# Side-chain preferences of a minibinder against a Eurotiales TUDOR domain protein

An arginine projecting from a target strand toward a cluster of binder glutamates marks this site on the hypervirulence associated protein TUDOR domain-containing protein from Eurotiales.

Target sequence, possibly one domain of the protein: MPEFRKGDSVRYKPVGGPESHTSETVGVIREVSTKPTQLTGRNVAASEEEPRYEIENSHTHRRSAIKESNILGPAE

Starting 79-residue minibinder: SKEFEAEMKERVDKLMNSPNPEEVLEGLKDWLEVMDKEQVETAIKILEPHVDKNPYVRELYKAAKKVFAEVIAEEKAAQ

Here is the predicted structure of the unmutated complex.
């Protein structure tokens, strides 16, 4: 089950594990997928257990397909 | 920034040495989409020395050049 939904403002990091915060940024969730689908013009894997999120970055306004594990929580 | 440059170099090194380079590549492509103009320029400079030696670096370099072109186009549209 996806933890986040369309319209949520979130903090997220496209790269890095628990120790890295260099790529940390903020954006708005524009789509949530629980099935293999196309996001940002790319095929992405997705399931109920590992949802994938299309997030529009608040600074660049560009979109990325982000794993739930890389979403850190609400932005504010 | 120095922190960005250091992390980017570390991630490019990981891309070249990972047993699963496709996974590393996809994350770096996602990072490109949140980079500003200066960050993309820096990423391109870091990638250039390795392009002829590593196919995953070459793919990331192509993606970075595409993002840079889009950033430039967006900058012109805003003027």
């Amino acid at each position: 089950m996806p933890e986040f939904r369309k319209g949520d403002s979130v903090r997220y990091k496209p790269v890095g594990g628990p120790e890295s915060h260099t790529s940390e940024t903020v954006g708005v969730i524009r789509e949530v997928s629980t099935k293999p689908t196309q996001l940002t013009g790319r095929n992405v894997a997705a399931s109920e257990e590992e949802p994938r999120y299309e997030i529009e970055n608040s600074h660049t306004h560009r979109r990325s397909a982000i794993k739930e594990s890389n979403i850190l929580g609400p932005a504010e | 920034s120095k922190e960005f440059e250091a992390e980017m170099k570390e991630r490019v090194d990981k891309l070249m040495n990972s047993p699963n380079p496709e996974e590393v590549l996809e994350g770096l492509k996602d990072w490109l989409e949140v980079m500003d103009k200066e960050q993309v320029e820096t990423a391109i400079k870091i990638l250039e020395p390795h392009v002829d030696k590593n196919p995953y670096v070459r793919e990331l370099y192509k993606a970075a050049k595409k993002v840079f072109a889009e950033v430039i186009a967006e900058e012109k549209a805003a003027q």

That arginine, target R62, pairs with binder E33, E70 and E74, while binder helix 2 supplies most other contacts. All structures, and every gain, loss or unchanged outcome, are computational estimates rather than measurements. Mutations are always in the binder, and each variant is compared with the reference, the best design so far.

## Helix 2 and its flanks

D30W+M35Y replaces helix 2 residue D30, which forms a salt bridge with target R42 and a backbone hydrogen bond to target S64, and loop residue M35, which grazes target T60. Predicted binding is sharply down against the reference. No reliable complex emerges. Tryptophan may crowd the target strand, but the two effects cannot be separated.

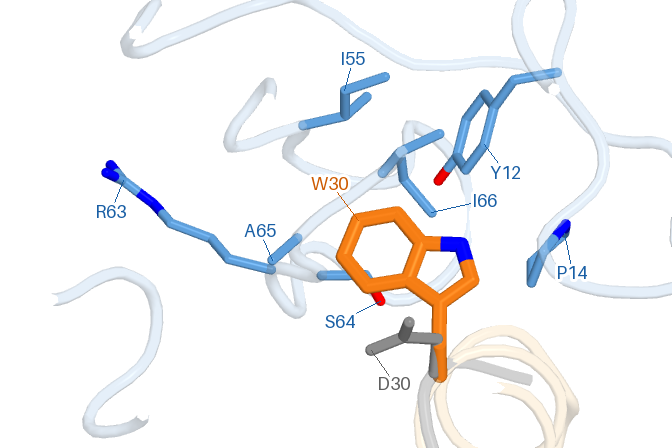
D30W overlaid on the reference pose, with the old side chain gray, the new one orange, and target residues including P14, S64 and I66 blue. In every panel, a dashed line is a polar contact in that particular model; some don't hold up in repeat predictions, and the text doesn't count them.

K29L alters a helix 2 lysine that only brushes target R42. Grafting it onto the reference leaves the predicted grip about unchanged. The leucine finds no lasting partner, suggesting that this position contributes little here, and the mutation is not kept.

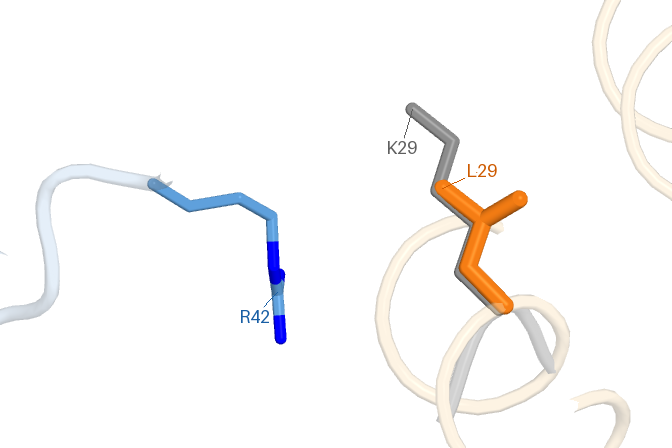
K29L beside target R42.

L28Y+K29N changes the same lysine and its neighbor L28, which lightly touches target V15. Under this pair, computed affinity goes down. The binder cannot be placed with confidence, so contacts offer no explanation, although a bulky ring or asparagine's low helix propensity could disturb helix 2.

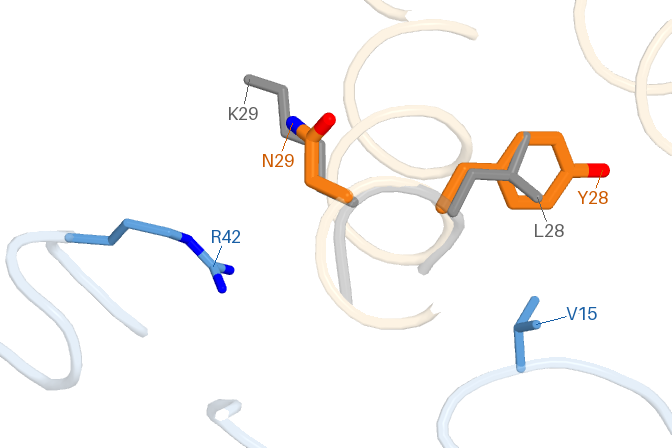
L28Y+K29N with target V15 and R42.

E10K+D30N reverses a helix 1 charge that has no steady target partner and neutralizes the aspartate paired with target R42. Binding is expected to increase, and this variant becomes the reference. Binder K10 stays unengaged, whereas N30 hydrogen-bonds to target R42 and the A65 backbone and rests against S64 and I66. Binder E26 switches from target R42 to R52. Unlike a carboxylate, an amide can donate a hydrogen bond, which may suit the strand backbone.

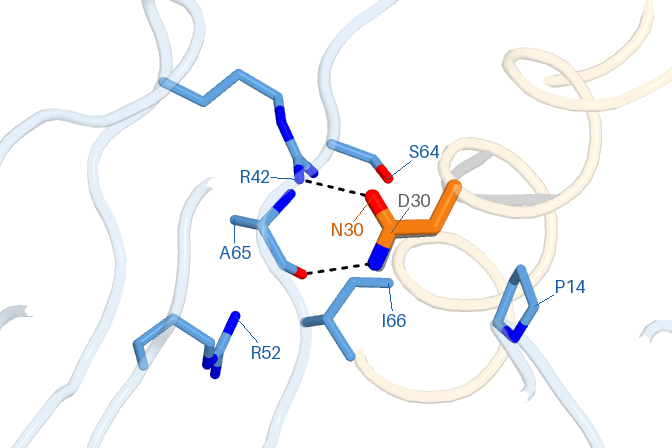
D30N among target R42, S64, A65 and I66.

R11I+V34L changes helix 1 residue R11, which lies against target V15, and helix 2 residue V34, nestled among target P14, T25 and N57. Modelled binding is far below the reference. No dependable pose results; leucine may be too long for this niche, though R11I could also contribute.

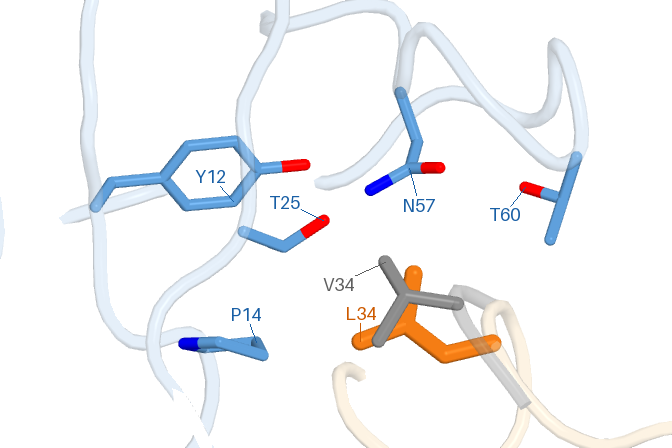
V34L facing target Y12, P14, T25 and N57.

V34E+E48K alters that valine and a helix 3 glutamate with no stable target contact. Adding the pair to the reference greatly loosens the predicted grip. The bound arrangement is uncertain, but burying a charge where valine sat would plausibly be costly.

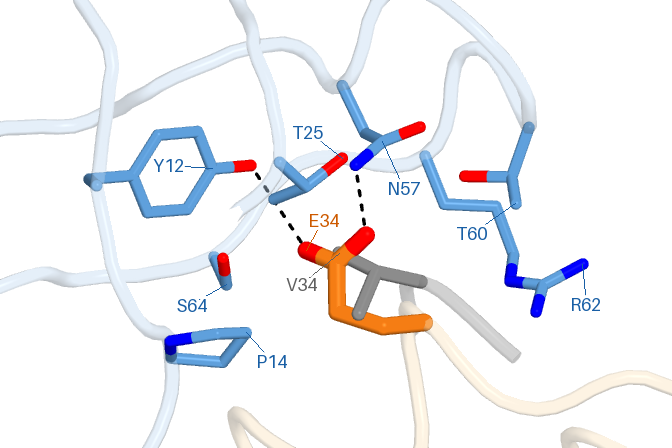
V34E with target Y12, P14, T25 and N57.

## Helices 1 and 2 across the target loop and strands

R11Y+K29L replaces the arginine resting on target V15 and a lysine that now lacks a steady partner. Under these mutations, predicted affinity goes up, and both are carried forward. Binder Y11 keeps the contact with target V15, L29 leans on target R42, and binder E7 reaches target H21. Better nonpolar packing is a plausible cause. K29L was neutral alone, but in another background, so neither mutation can take sole credit.

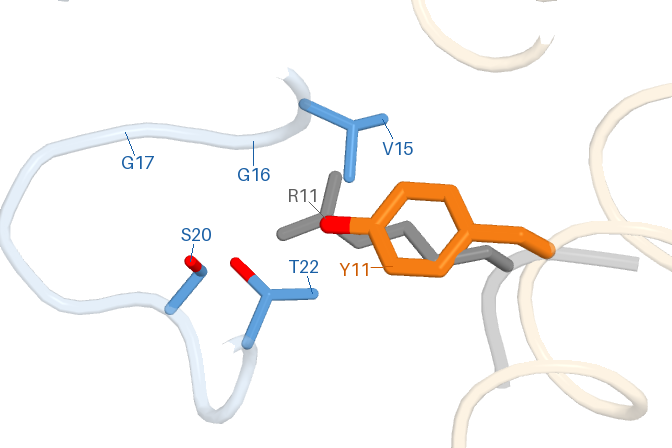
R11Y beside target V15, G16 and G17.

N30D+V34N changes the asparagine hydrogen-bonded to target R42 and A65 and the valine against target P14, T25 and N57. Binding is expected to decrease relative to the reference. Binder D30 pairs with target R42 and R52 but loses the A65 bond, while N34 hydrogen-bonds to target Y12, N57 and S64. Binder E23 and E26 lose their salt bridges, and the new polar contacts apparently fail to cover the losses.

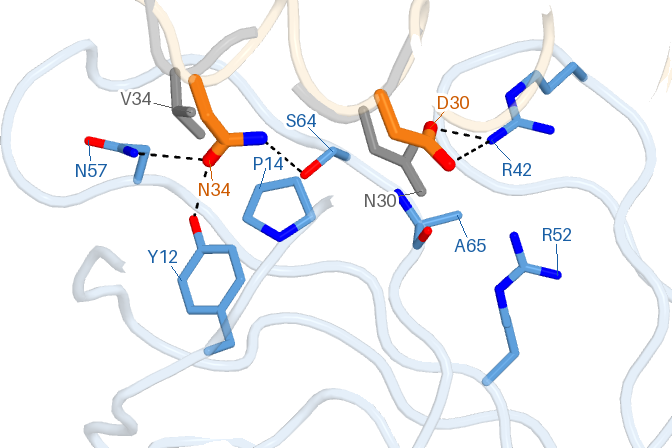
N30D+V34N with target Y12, R42, R52, N57 and S64.

E7L+Y11K replaces the helix 1 residues lying against target H21 and V15, respectively. Computed binding is down against the reference. Binder L7 only skims target T22, and K11 scarcely reaches target V15 and G16, suggesting a looser fit along this loop.

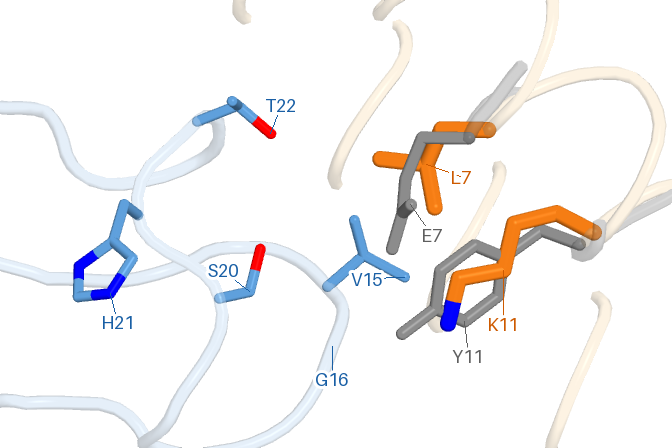
E7L+Y11K near target V15, G16, H21 and T22.

N30D alone removes the amide that bonds to target R42 and A65 and sits against P14, S64 and I66. Grafting it onto the reference greatly weakens the modelled grip. Aspartate forms a salt bridge with target R42 but gives up P14, A65 and I66, and binder L29 leaves target R42. The amide's backbone bond and packing therefore seem worth more than the charge pair. The milder loss with N30D+V34N hints that N34 partly compensates.

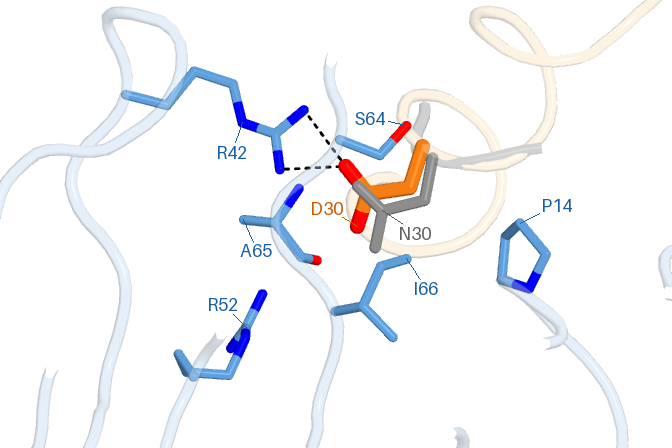
N30D among target P14, R42, S64, A65 and I66.

## Around target R62 and R42

V67D+V71Y changes two helix 4 valines at the fringe of target R62. Under this pair, estimated affinity goes down. Binder D67 gains a salt bridge with target R62, Y71 just reaches target T60, and binder E33 loses target S64. Another acid may be unwelcome in an already acidic region, although the tyrosine could equally be responsible.

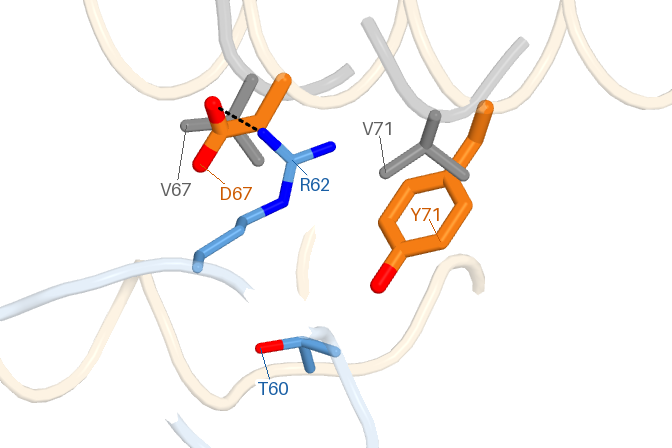
V67D+V71Y with target T60 and R62.

L29D puts an acid in place of the leucine lying along target R42. Binding is expected to fall below the reference. Binder D29 forms a salt bridge with that arginine, and binder E7 loses target H21. Aspartate's desolvation cost and poor helix propensity may outweigh the ion pair.

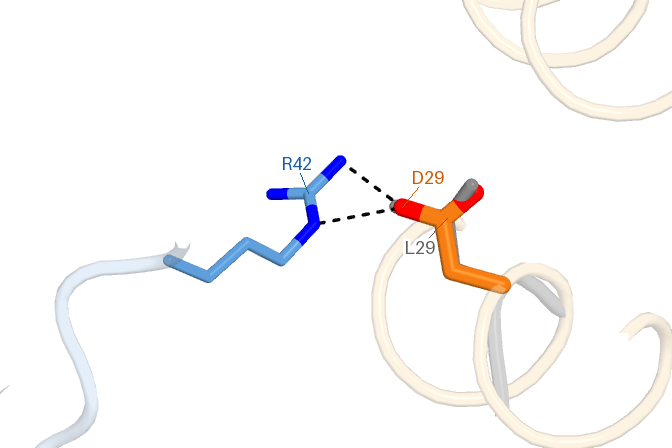
L29D next to target R42.

L32W enlarges a helix 2 residue whose backbone hydrogen-bonds to target R62. Predicted binding is steeply down against the reference. Binder W32 retains only a glancing contact with that arginine, and target S64 exchanges its contact with binder E33 for a backbone bond from N30. The indole may distort the binder's own packing.

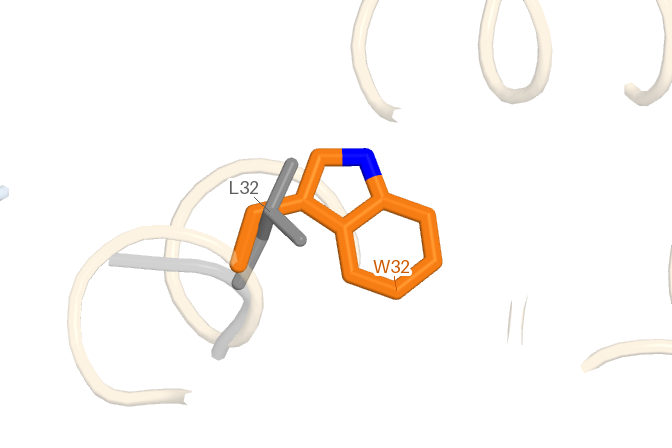
L32W, with no target residue close enough to be drawn.

E23Q+M35R changes the helix 2 glutamate paired with target K67 and the loop methionine whose backbone now bonds to target R62. Introducing both severely loosens the predicted grip. No trustworthy pose is obtained. Losing an acid and adding a base may each be unfavorable against this positively charged surface.

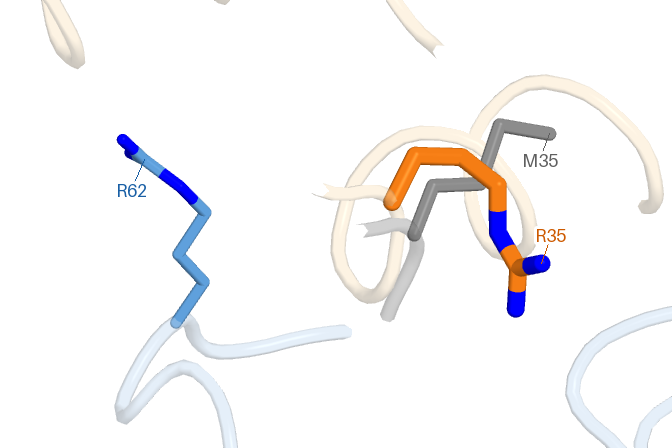
M35R beside target R62.

## Helix 2 along the target strands

V34T swaps a methyl for a hydroxyl in the residue contacting target P14, T25 and N57. Under V34T, computed affinity goes up, and the variant becomes the reference. Binder T34 fits against target Y12, T25 and N57, while binder E7, Y11 and N30 gain hydrogen bonds to target S20, G16 and S64, respectively. Threonine probably suits this partly polar niche by keeping valine's shape, although no hydrogen bond from its hydroxyl is seen.

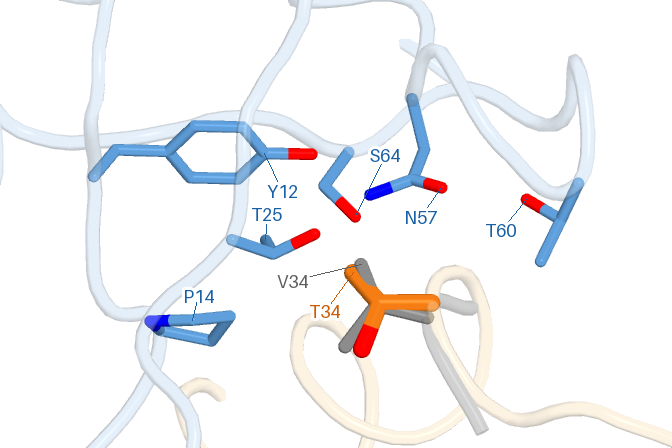
V34T among target Y12, P14, T25 and N57.

L29P+M35W replaces the leucine against target R42 and the methionine whose backbone engages target R62. Binding is expected to drop far below the reference. The complex cannot be modelled reliably. Proline probably disrupts helix 2, though every variant that alters M35 also fares very poorly.

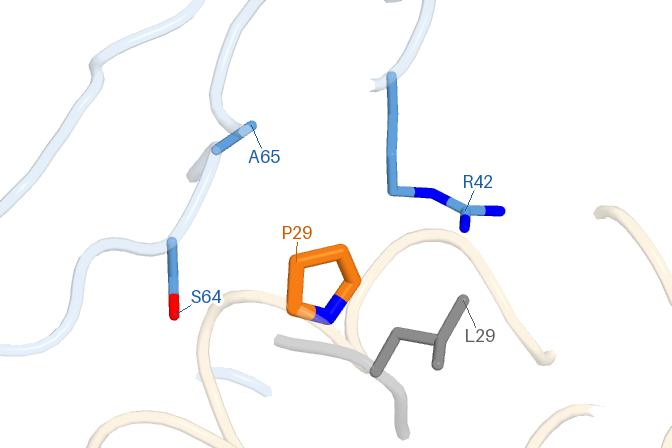
L29P overlaid on the reference pose, with target R42, S64 and A65.

E26D shortens the helix 2 acid paired with target R52. Predicted binding is up against the reference, and the mutation is kept. Binder D26 bridges both target R42 and R52, while binder N30 regains its hydrogen bond to target R42 and settles against A65. The shorter side chain may hold its charge where both arginines can share it.

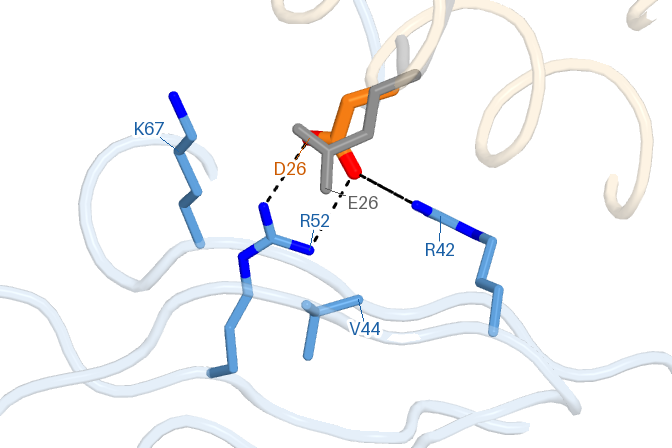
E26D with target R42, V44, R52 and K67.

## The whole interface

The best design carries E10K+R11Y+E26D+K29L+D30N+V34T. Its interface is modelled with confidence, and its predicted binding is far better than that of the start.

Final sequence: SKEFEAEMKKYVDKLMNSPNPEEVLDGLLNWLETMDKEQVETAIKILEPHVDKNPYVRELYKAAKKVFAEVIAEEKAAQ

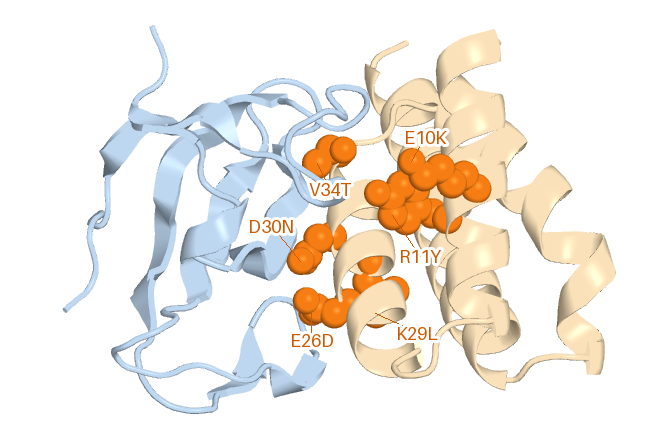
The final complex, with the target pale blue, the binder pale orange and side chains that differ from the start as orange spheres.

The predictions favor an interface carried by binder helix 2. Single mutations support a short acid at position 26 for target R42 and R52, asparagine at 30 against the target strand from S64 to I66, and compact threonine at 34 beside target Y12, T25 and N57. At binder position 29, leucine is preferred to aspartate.

Binder E7 and Y11 line the target loop, although their support comes only from paired mutations, as does that for binder E23 opposite target K67. Binder W31 covers target P14, V15, T22 and S23, and binder E33 meets target T60, R62 and R63; neither is varied.

The predictions disfavor aspartate at binder position 30 and tryptophan at 32. With less certainty, they also disfavor longer side chains at 34, proline within helix 2, and aromatic or basic replacements for M35. Although the site is rich in arginine, an added salt bridge does not by itself improve predicted binding, and appears to help only when nearby packing and backbone hydrogen bonds are preserved.